The target is Stress-response A/B barrel domain-containing protein, from the Bacteroidota/Chlorobiota group.

Target sequence: MLKHIVMFKLKEDYQGKDKSSLAKEIKEALEKLPSLIPQIKHYEVGINQLDDPRAYDIVLVSAFENKDELEIYRNHSAHKKTLEFILERALDAKVVDYFI

Starting antibody Fv, with heavy (HC) and light (LC) chains each numbered sequentially: VH: DVQLQESGPSLVKPSQTLSLTCSVTGDSISIFWWSWIRKFPGNRLEYMGYVSYDGEIYYNPSLKSRISITRDTSKNQYYLDLNSVTTEDTATYYCANYMIRYWGQGTLVTVSA VL: DIVLTQSPATLSVTPGNSVSLSCRASQSIDDDLHWYQQKSHESPRLLIKFADERNSGIPSRFSGSGSGTDFTLSINSVETEDFGMYFCQQDGVLPHTFGGGTKLEIK

Backbone model:
């Protein structure tokens, strides 16, 4: 199993919406992907709830069978559209990939 | 609003290395994919490669032995090196946001003795 | 590599009329096709993403359609600022590739 973990730091506002609204929209958009992309084996989206100046705003915790299955997910048009939506609203992203 | 600006020499001699810098403002290169694309005389476009937000690199196989793409996130810049150039590498070079939301202005690089 | 074939190579049109530009892929790329406009001495501008999604700030007279191998960019009521080159581009399969372009010019 390959774990794919992504953290996003969001803009304070985007098109009149505040960070809290952006996080909710992103969570909803991400949560649609498991029904569209069968390669996803685990998919959890968390919104940061503790006040820390080091904290990012939202995390994706996901799992795939192997690297090839992760690449299928990355190249899926539903994922590309969702990622564009997220990155328009983001300041930074960090990724950790590891095998279990 | 994202802005990209290419910089580097406009003239390079055959067999030398073509080196370009893309300076990005308005967004961080720590998000998205950042690409190099070139346009040959006659309007043919070629995708050269990218560096991703997570540091992954892709090179077009047609260039793999000659191309290097690197980045410096502290300067918000990414770079193209193309080794062993010939006159066939004469083109306008663009840096671009992957997903191709924004392109730089482009810089013409002529390879000539 | 996926070949994108654009037709016609040149399209002459009187402003106010409507046109359609074709892009055909050598194999299925689902909806991973994007349309760009490039005017003389300018950088390319994204018009349509994912075959049919108009990019932010693009006038509603531009629309895209198609899936798989056959794609169309439509410009309803062409304006004088629309003249220039139009390219399709795919990012479904590496290396990403571009079509040869269609030149839209005044009739």
């Amino acid at each position: 199993m390959l774990k794919h973990i992504v953290m996003f730091k969001l803009k304070e506002d985007y098109q009149g919406k505040d960070k809290s609204s952006l996080a909710k929209e992103i969570k909803e958009a991400l949560e649609k992907l498991p029904s569209l992309i069968p390669q996803i084996k685990h998919y959890e989206v968390g919104i940061n709830q503790l006040d820390d100046p080091r904290a990012y705003d939202i995390v994706l915790v996901s799992a795939f069978e192997n690297k090839d299955e992760l690449e299928i997910y990355r190249n899926h048009s539903a994922h590309k559209k969702t990622l564009e939506f997220i990155l328009e609203r983001a300041l930074d992203a960090k990724v950790v990939d590891y095998f279990i | 609003d994202v802005q990209l600006q290419e910089s580097g020499p406009s003239l390079v001699k055959p067999s030398q290395t073509l080196s370009l810098t893309c300076s990005v403002t308005g967004d961080s290169i720590s998000i998205f994919w950042w690409s190099w694309i070139r346009k040959f005389p006659g309007n043919r476009l070629e995708y050269m490669g990218y560096v991703s937000y997570d540091g992954e690199i892709y090179y077009n196989p047609s260039l793999k032995s000659r191309i290097s793409i690197t980045r410096d996130t502290s300067k918000n810049q990414y770079y193209l090196d193309l080794n062993s150039v010939t006159t066939e590498d004469t083109a306008t070079y663009y840096c671009a946001n992957y997903m191709i939301r924004y392109w730089g202005q482009g810089t013409l690089v002529t390879v000539s003795a | 590599d996926i070949v994108l074939t654009q037709s016609p190579a040149t399209l002459s049109v009187t402003p106010g009329n409507s046109v359609s530009l074709s892009c055909r892929a050598s194999q299925s790329i689902d909806d991973d096709l994007h349309w760009y406009q490039q005017k003389s001495h300018e950088s390319p501008r994204l018009l349509i993403k994912f075959a049919d999604e108009r990019n932010s700030g693009i006038p509603s007279r531009f629309s895209g359609s198609g899936s798989g191998t056959d794609f169309t960019l439509s410009i309803n009521s062409v304006e004088t600022e629309d003249f220039g080159m139009y390219f399709c581009q795919q990012d479904g399969v590496l290396p990403h590739t571009f079509g040869g372009g269609t030149k839209l010019e005044i009739k």

All structures here are computed, so every effect on binding is a prediction rather than a measurement.

The first mutant combines HC I31→R, HC F32→W and LC G92→A. HC I31 rests against target L87, A90, D92 and A93, HC F32 leans on target L87, and LC G92 grazes target K80. The calculation disfavors the trio, leaving the starting design as the incumbent. The mutant cannot be placed reliably on the target, so there are no contacts to show which swap is responsible.

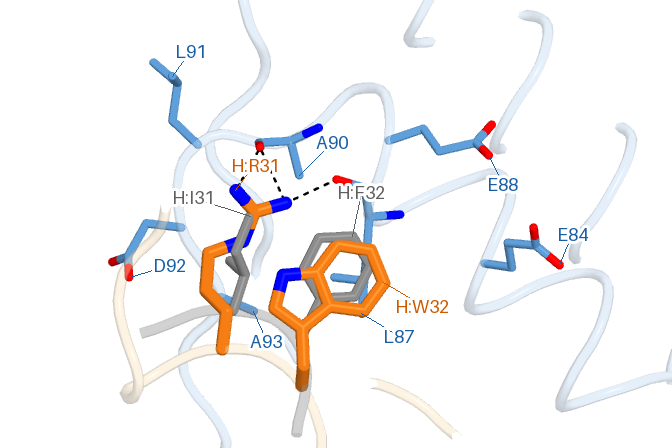
HC I31→R and HC F32→W near target L87, A90, D92 and A93, with old side chains in gray, new ones in orange and target residues in blue. Dashes in these pictures mark polar contacts in a single prediction; the description keeps to bonds found in a majority of the models.

Next come HC Y53→G, LC F50→P and LC D91→N. HC Y53 lies against target A93 and V95, and LC F50 against target K80 and K81. LC D91 holds that same K80 through a salt bridge and a backbone hydrogen bond. This mutant is expected to be a much weaker binder, and it has no dependable bound arrangement. Removing two aromatic rings and a charge together probably strips away too much of the interface.

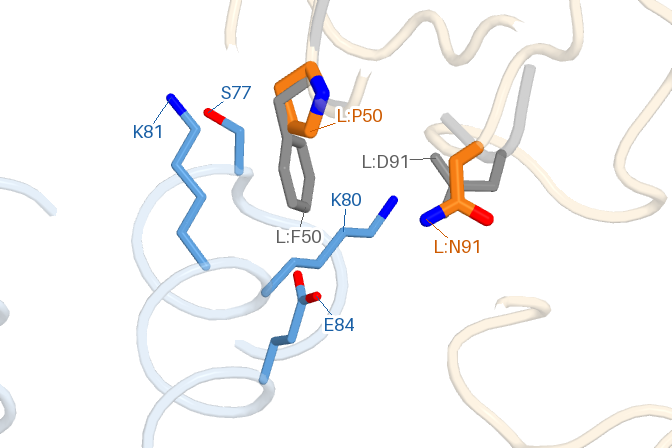
LC F50→P and LC D91→N, overlaid on the earlier design's pose beside target K80 and K81.

Another mutant carries HC D54→L, LC G92→A and LC L94→S. HC D54, in CDR-H2, only brushes target R74 and V95. In CDR-L3, LC G92 grazes target K80 and LC L94 has no lasting contact. The modelled interaction gets stronger, and all three swaps enter the incumbent.

HC L54 now sits against target V95, while the two LC positions still make little or no contact. Elsewhere, HC Y53 gains target L83 and L87, and HC M99 reaches target E84. Leucine plausibly suits a nonpolar valine better than aspartate, whose charge is costly to shield from water, though the gain cannot be assigned to one swap.

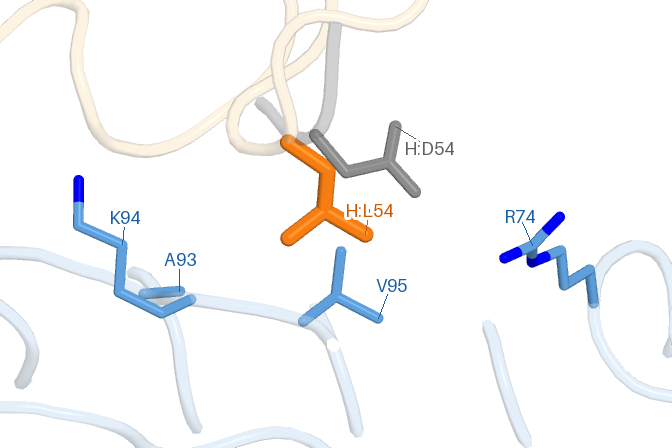
HC D54→L alongside target R74, A93, K94 and V95.

Two swaps in CDR-H1 follow, HC F32→W and HC W34→K. In the incumbent, HC F32 touches target L87 and E88, and HC W34 has no regular partner on the target. The pair is favored by the calculation, so both swaps are carried forward.

Neither new side chain keeps in touch with the target. Instead, HC S30 gains a hydrogen bond to target D92, HC M99 shifts from target E84 to L87, and LC F50 picks up target S77, while HC W33 loses target L83. The loop may be settling differently, but the contacts offer no direct explanation.

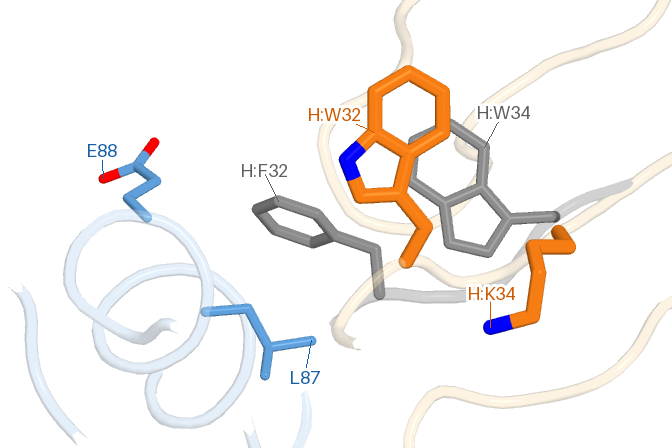
HC F32→W and HC W34→K, shown with target L87 and E88.

Now consider HC I31→L, HC Y53→W and LC D91→N. HC I31 covers target L87 and the stretch from A90 to A93, HC Y53 nestles among target F8, L83, L87 and A93, and LC D91 pairs with target K80. The result is expected to be a weaker binder, and the incumbent stays.

Both HC replacements keep their partners, and the tryptophan adds target V6. LC N91 retains the backbone hydrogen bond but, being neutral, loses the salt bridge. That is a likely cost, as are the contacts lost at HC S30, HC L54 and HC M99.

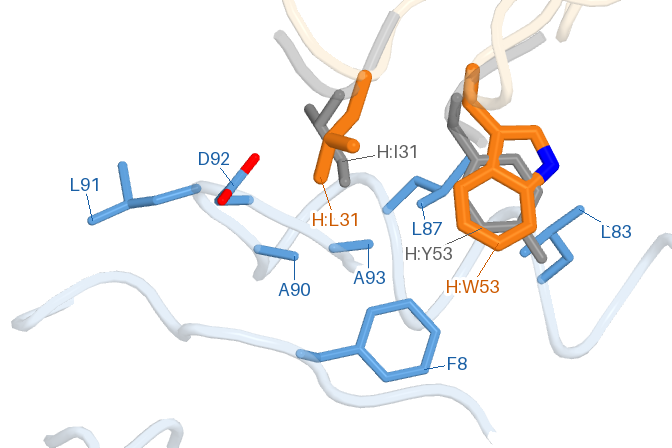
HC I31→L and HC Y53→W among target F8, L83, L87 and A90 to A93.

HC Y53→Q arrives together with LC D31→T. The tyrosine occupies the nonpolar patch around target F8, L83 and L87, while the CDR-L1 aspartate hydrogen-bonds to target S77 and forms a salt bridge with target K81. Here the modelled interaction gets much weaker. HC Q53 makes no sustained contact, and LC T31 merely skims target S77. Polar glutamine is probably a poor substitute for a ring on this patch, and threonine cannot supply the missing charge. Either loss could matter.

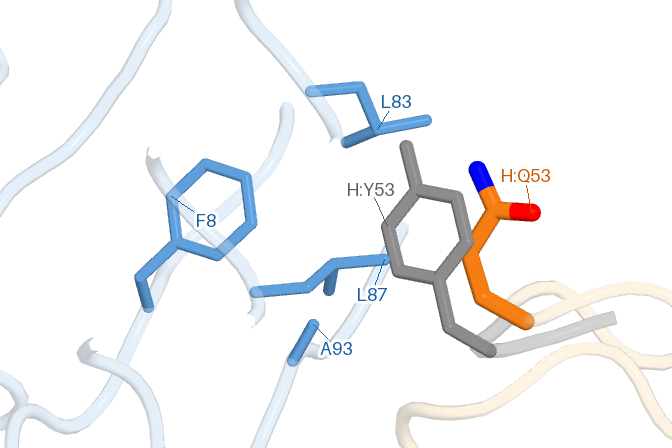
HC Y53→Q with target F8, L83, L87 and A93.

The next combination is HC I31→R, HC I100→G and LC D32→S. HC I31 lies along target L87 and A90 to A93, HC I100 lightly touches target E84 and E88, and LC D32 forms a salt bridge with target K80. Predicted binding is about unchanged, so the incumbent is kept.

HC R31 hydrogen-bonds to the backbone of target L87 and A90, but brings its positive charge close to target K11. LC S32 gives up the salt bridge, and HC G100 has no stable contact. New packing by HC W32, HC W33 and HC E56 may help offset the losses.

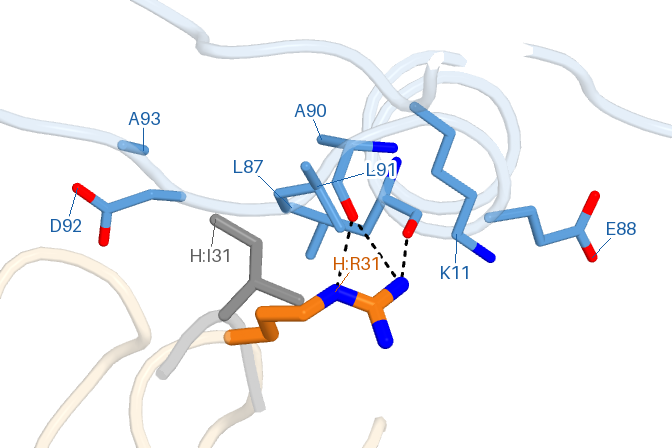
HC I31→R near target K11, L87, A90 and L91.

A further mutant makes the swaps HC S30→L, HC Y53→P and LC D91→T. The original residues provide, respectively, the hydrogen bond to target D92, the ring against target F8, L83, L87 and A93, and the salt bridge to target K80. The calculation strongly disfavors it and finds no trustworthy pose. None of the replacements has the chemistry of its predecessor, and proline may also distort CDR-H2.

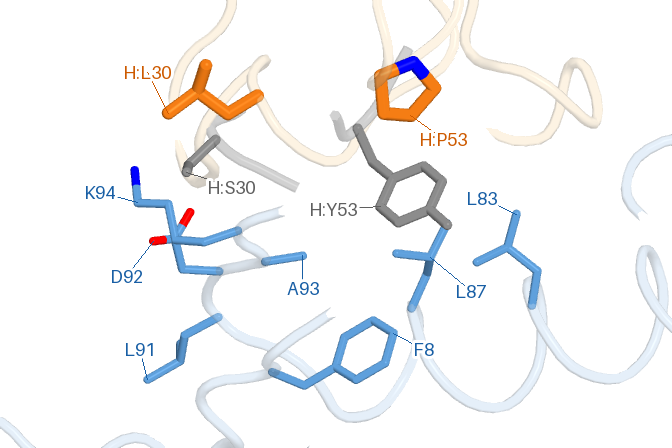
HC Y53→P and HC S30→L with target F8, L83, L87 and D92.

LC D32→T, LC F50→D and LC D91→Y all fall around target K80. Both aspartates form salt bridges with that lysine, and LC F50 lies across target S77, K80 and K81. A far weaker binder is expected, with its position on the target left uncertain. The new aspartate apparently cannot make up for losing the ring and both original charges.

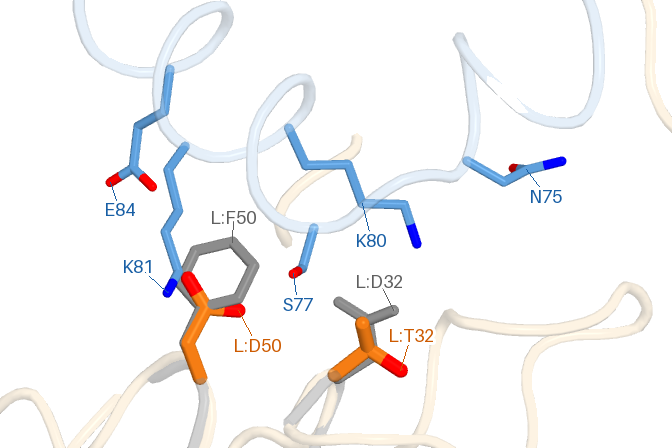
LC F50→D and LC D32→T, superimposed on the earlier design's pose near target S77, K80 and K81.

The following mutant pairs HC L54→S with LC F50→L. HC L54 contacts the target strand at A93 and V95, and LC F50, in CDR-L2, contacts the target helix at S77, K80 and K81. The modelled interaction weakens sharply. HC S54 just brushes target V95, LC L50 keeps only target K81, and HC Y53 loses target L87. Both smaller side chains cover less surface, which probably explains the drop, although their shares cannot be separated.

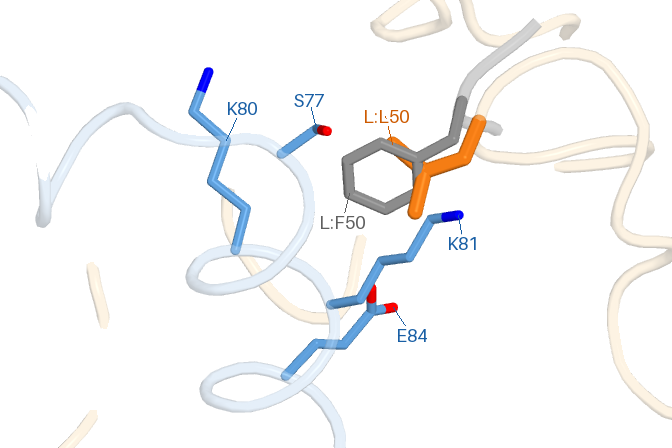
LC F50→L beside target S77, K80, K81 and E84.

LC F50→L appears again, this time with HC Y50→F and LC D32→E. LC F50 spans target S77, K80 and K81, HC Y50 has no consistent contact, and LC D32 pairs with target K80. This set is heavily disfavored by the calculation.

Again LC L50 reaches only target K81. LC E32 keeps a salt bridge to target K80 and touches target S77, but LC D91 loses its own bridge, and HC E56 ends up near the like-charged target E71. The repeated result suggests that a flat ring covers the lysines' long carbon chains better than leucine does, though other swaps accompany it both times.

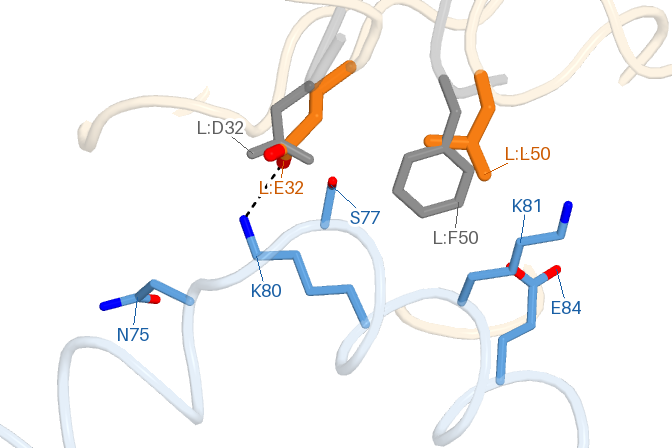
LC D32→E and LC F50→L around target S77, K80 and K81.

Then come HC I31→F, HC Y53→A and LC D91→Q. The two HC residues share target L87 and A93 among their partners, while LC D91 engages target K80. The mutant is expected to bind much more weakly, and no convincing complex emerges. Alanine would leave much of the nonpolar patch bare, glutamine lacks the charge, and phenylalanine might crowd its site, but these remain guesses without a reliable structure.

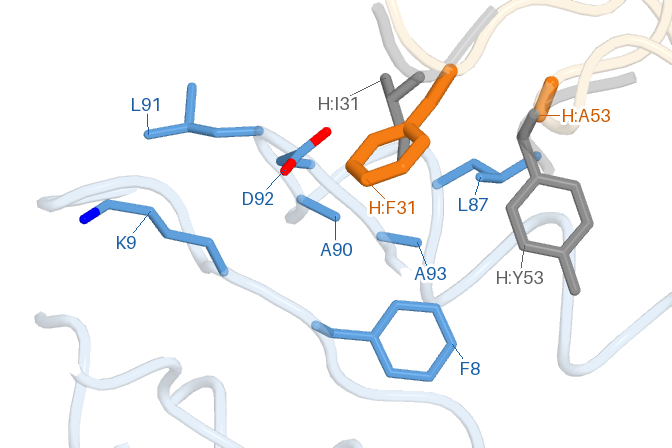
HC I31→F and HC Y53→A with target F8, L87 and A90 to A93.

Another set is HC R101→K, LC D32→S and LC H96→Y. In the incumbent, neither HC R101 in CDR-H3 nor LC H96 in CDR-L3 has a persistent target contact, whereas LC D32 has its salt bridge to target K80. The calculation favors this mutant, which becomes the incumbent with all three swaps.

LC Y96 hydrogen-bonds to target N75 and K80. LC D91 now also packs against that lysine, and HC M99 regains target E84. LC S32 only skims target S77, and HC K101 has no steady partner. The longer reach of tyrosine plausibly outweighs the lost salt bridge, although that swap is not tested alone.

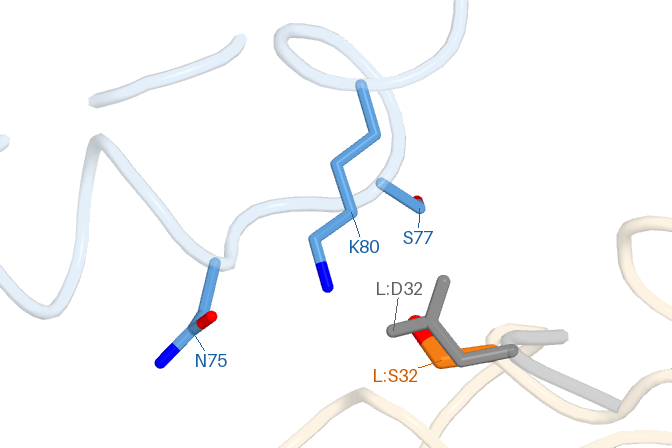
LC D32→S next to target N75, S77 and K80.

On this background, HC I31→R is paired with LC V93→T. HC I31 still covers target L87 and A90 to A93, and LC V93 makes no lasting contact. The modelled interaction gets weaker, so neither swap is kept.

LC T93 likewise has no steady partner. As before, HC R31 bonds to the backbone of target L87 and A90 while approaching target K11. HC S30 loses its hydrogen bond, and HC M99 loses target E84 and L87. Arginine's new bonds seem not to repay the repulsion and lost packing, a cost that companion swaps may have masked in the earlier tie.

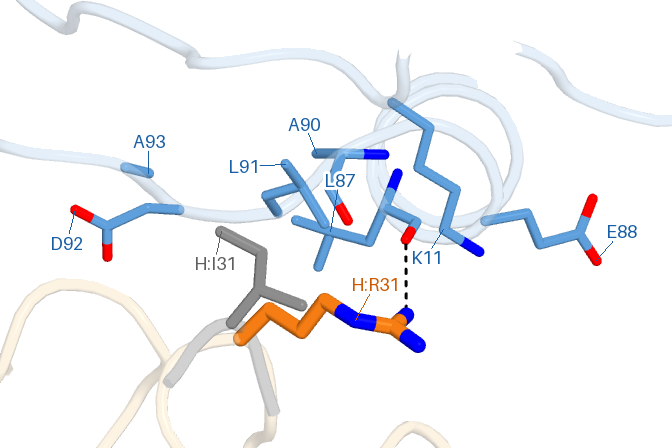
HC I31→R with target K11, L87 and A90 to A93.

HC I31→V, HC M99→H and LC D91→R are tried together. HC I31 sits on its usual patch from target L87 to A93, HC M99 touches target E84 and L87, and LC D91 grips target K80. A much weaker binder is expected.

HC V31 no longer reaches target A93, and HC H99 hydrogen-bonds to target E84 but leaves target L87. LC R91 keeps only the backbone hydrogen bond, and LC Y96 loses target N75. Reversing the charge beside target K80 is a likely contributor, along with the reduced packing.

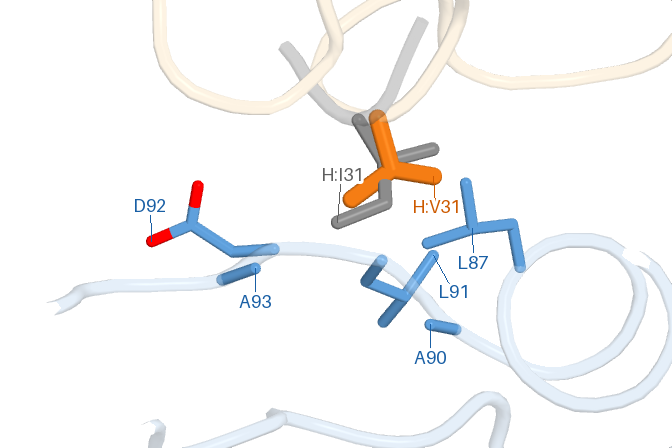
HC I31→V beside target L87, A90, L91, D92 and A93.

The best design overall carries HC F32→W, HC W34→K, HC D54→L, HC R101→K, LC D32→S, LC G92→A, LC L94→S and LC H96→Y. It is expected to be a far stronger binder than the starting antibody, and its interface is modelled with confidence.

Final sequences: VH: DVQLQESGPSLVKPSQTLSLTCSVTGDSISIWWKSWIRKFPGNRLEYMGYVSYLGEIYYNPSLKSRISITRDTSKNQYYLDLNSVTTEDTATYYCANYMIKYWGQGTLVTVSA VL: DIVLTQSPATLSVTPGNSVSLSCRASQSIDDSLHWYQQKSHESPRLLIKFADERNSGIPSRFSGSGSGTDFTLSINSVETEDFGMYFCQQDAVSPYTFGGGTKLEIK

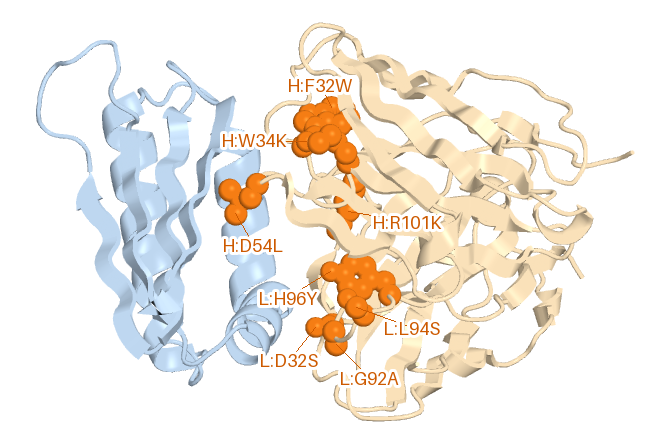
The whole final complex, with the target in pale blue, the binder in pale orange and side chains that differ from the start as orange spheres.

The predictions favor a binder that matches two kinds of surface on this target. The first is largely nonpolar and suits hydrophobic HC side chains: isoleucine at HC 31 against target L87 and A90 to A93, tyrosine at HC 53 among target F8, L83, L87 and A93, and leucine at HC 54 over target V6 and A93 to V95. HC W33 and HC M99 add packing, and HC S30 hydrogen-bonds to target D92.

The second is the charged helix bearing target K80, K81 and E84, met respectively by LC D91, by LC D31 and LC E53, and by LC K49. Here the predictions also favor an aromatic ring at LC 50 and a tyrosine at LC 96 that reaches target N75 and K80. The acid at LC 32 appears dispensable in suitable company.

Because the swaps come in groups, advice on single positions is an inference. Still, the calculation disfavors every mutant that replaces HC Y53, LC F50 or LC D91, and favors none that replaces HC I31. The things to avoid are shrinking the nonpolar contacts, placing a positive charge near target K11, and neutralizing or reversing the charge at LC 91.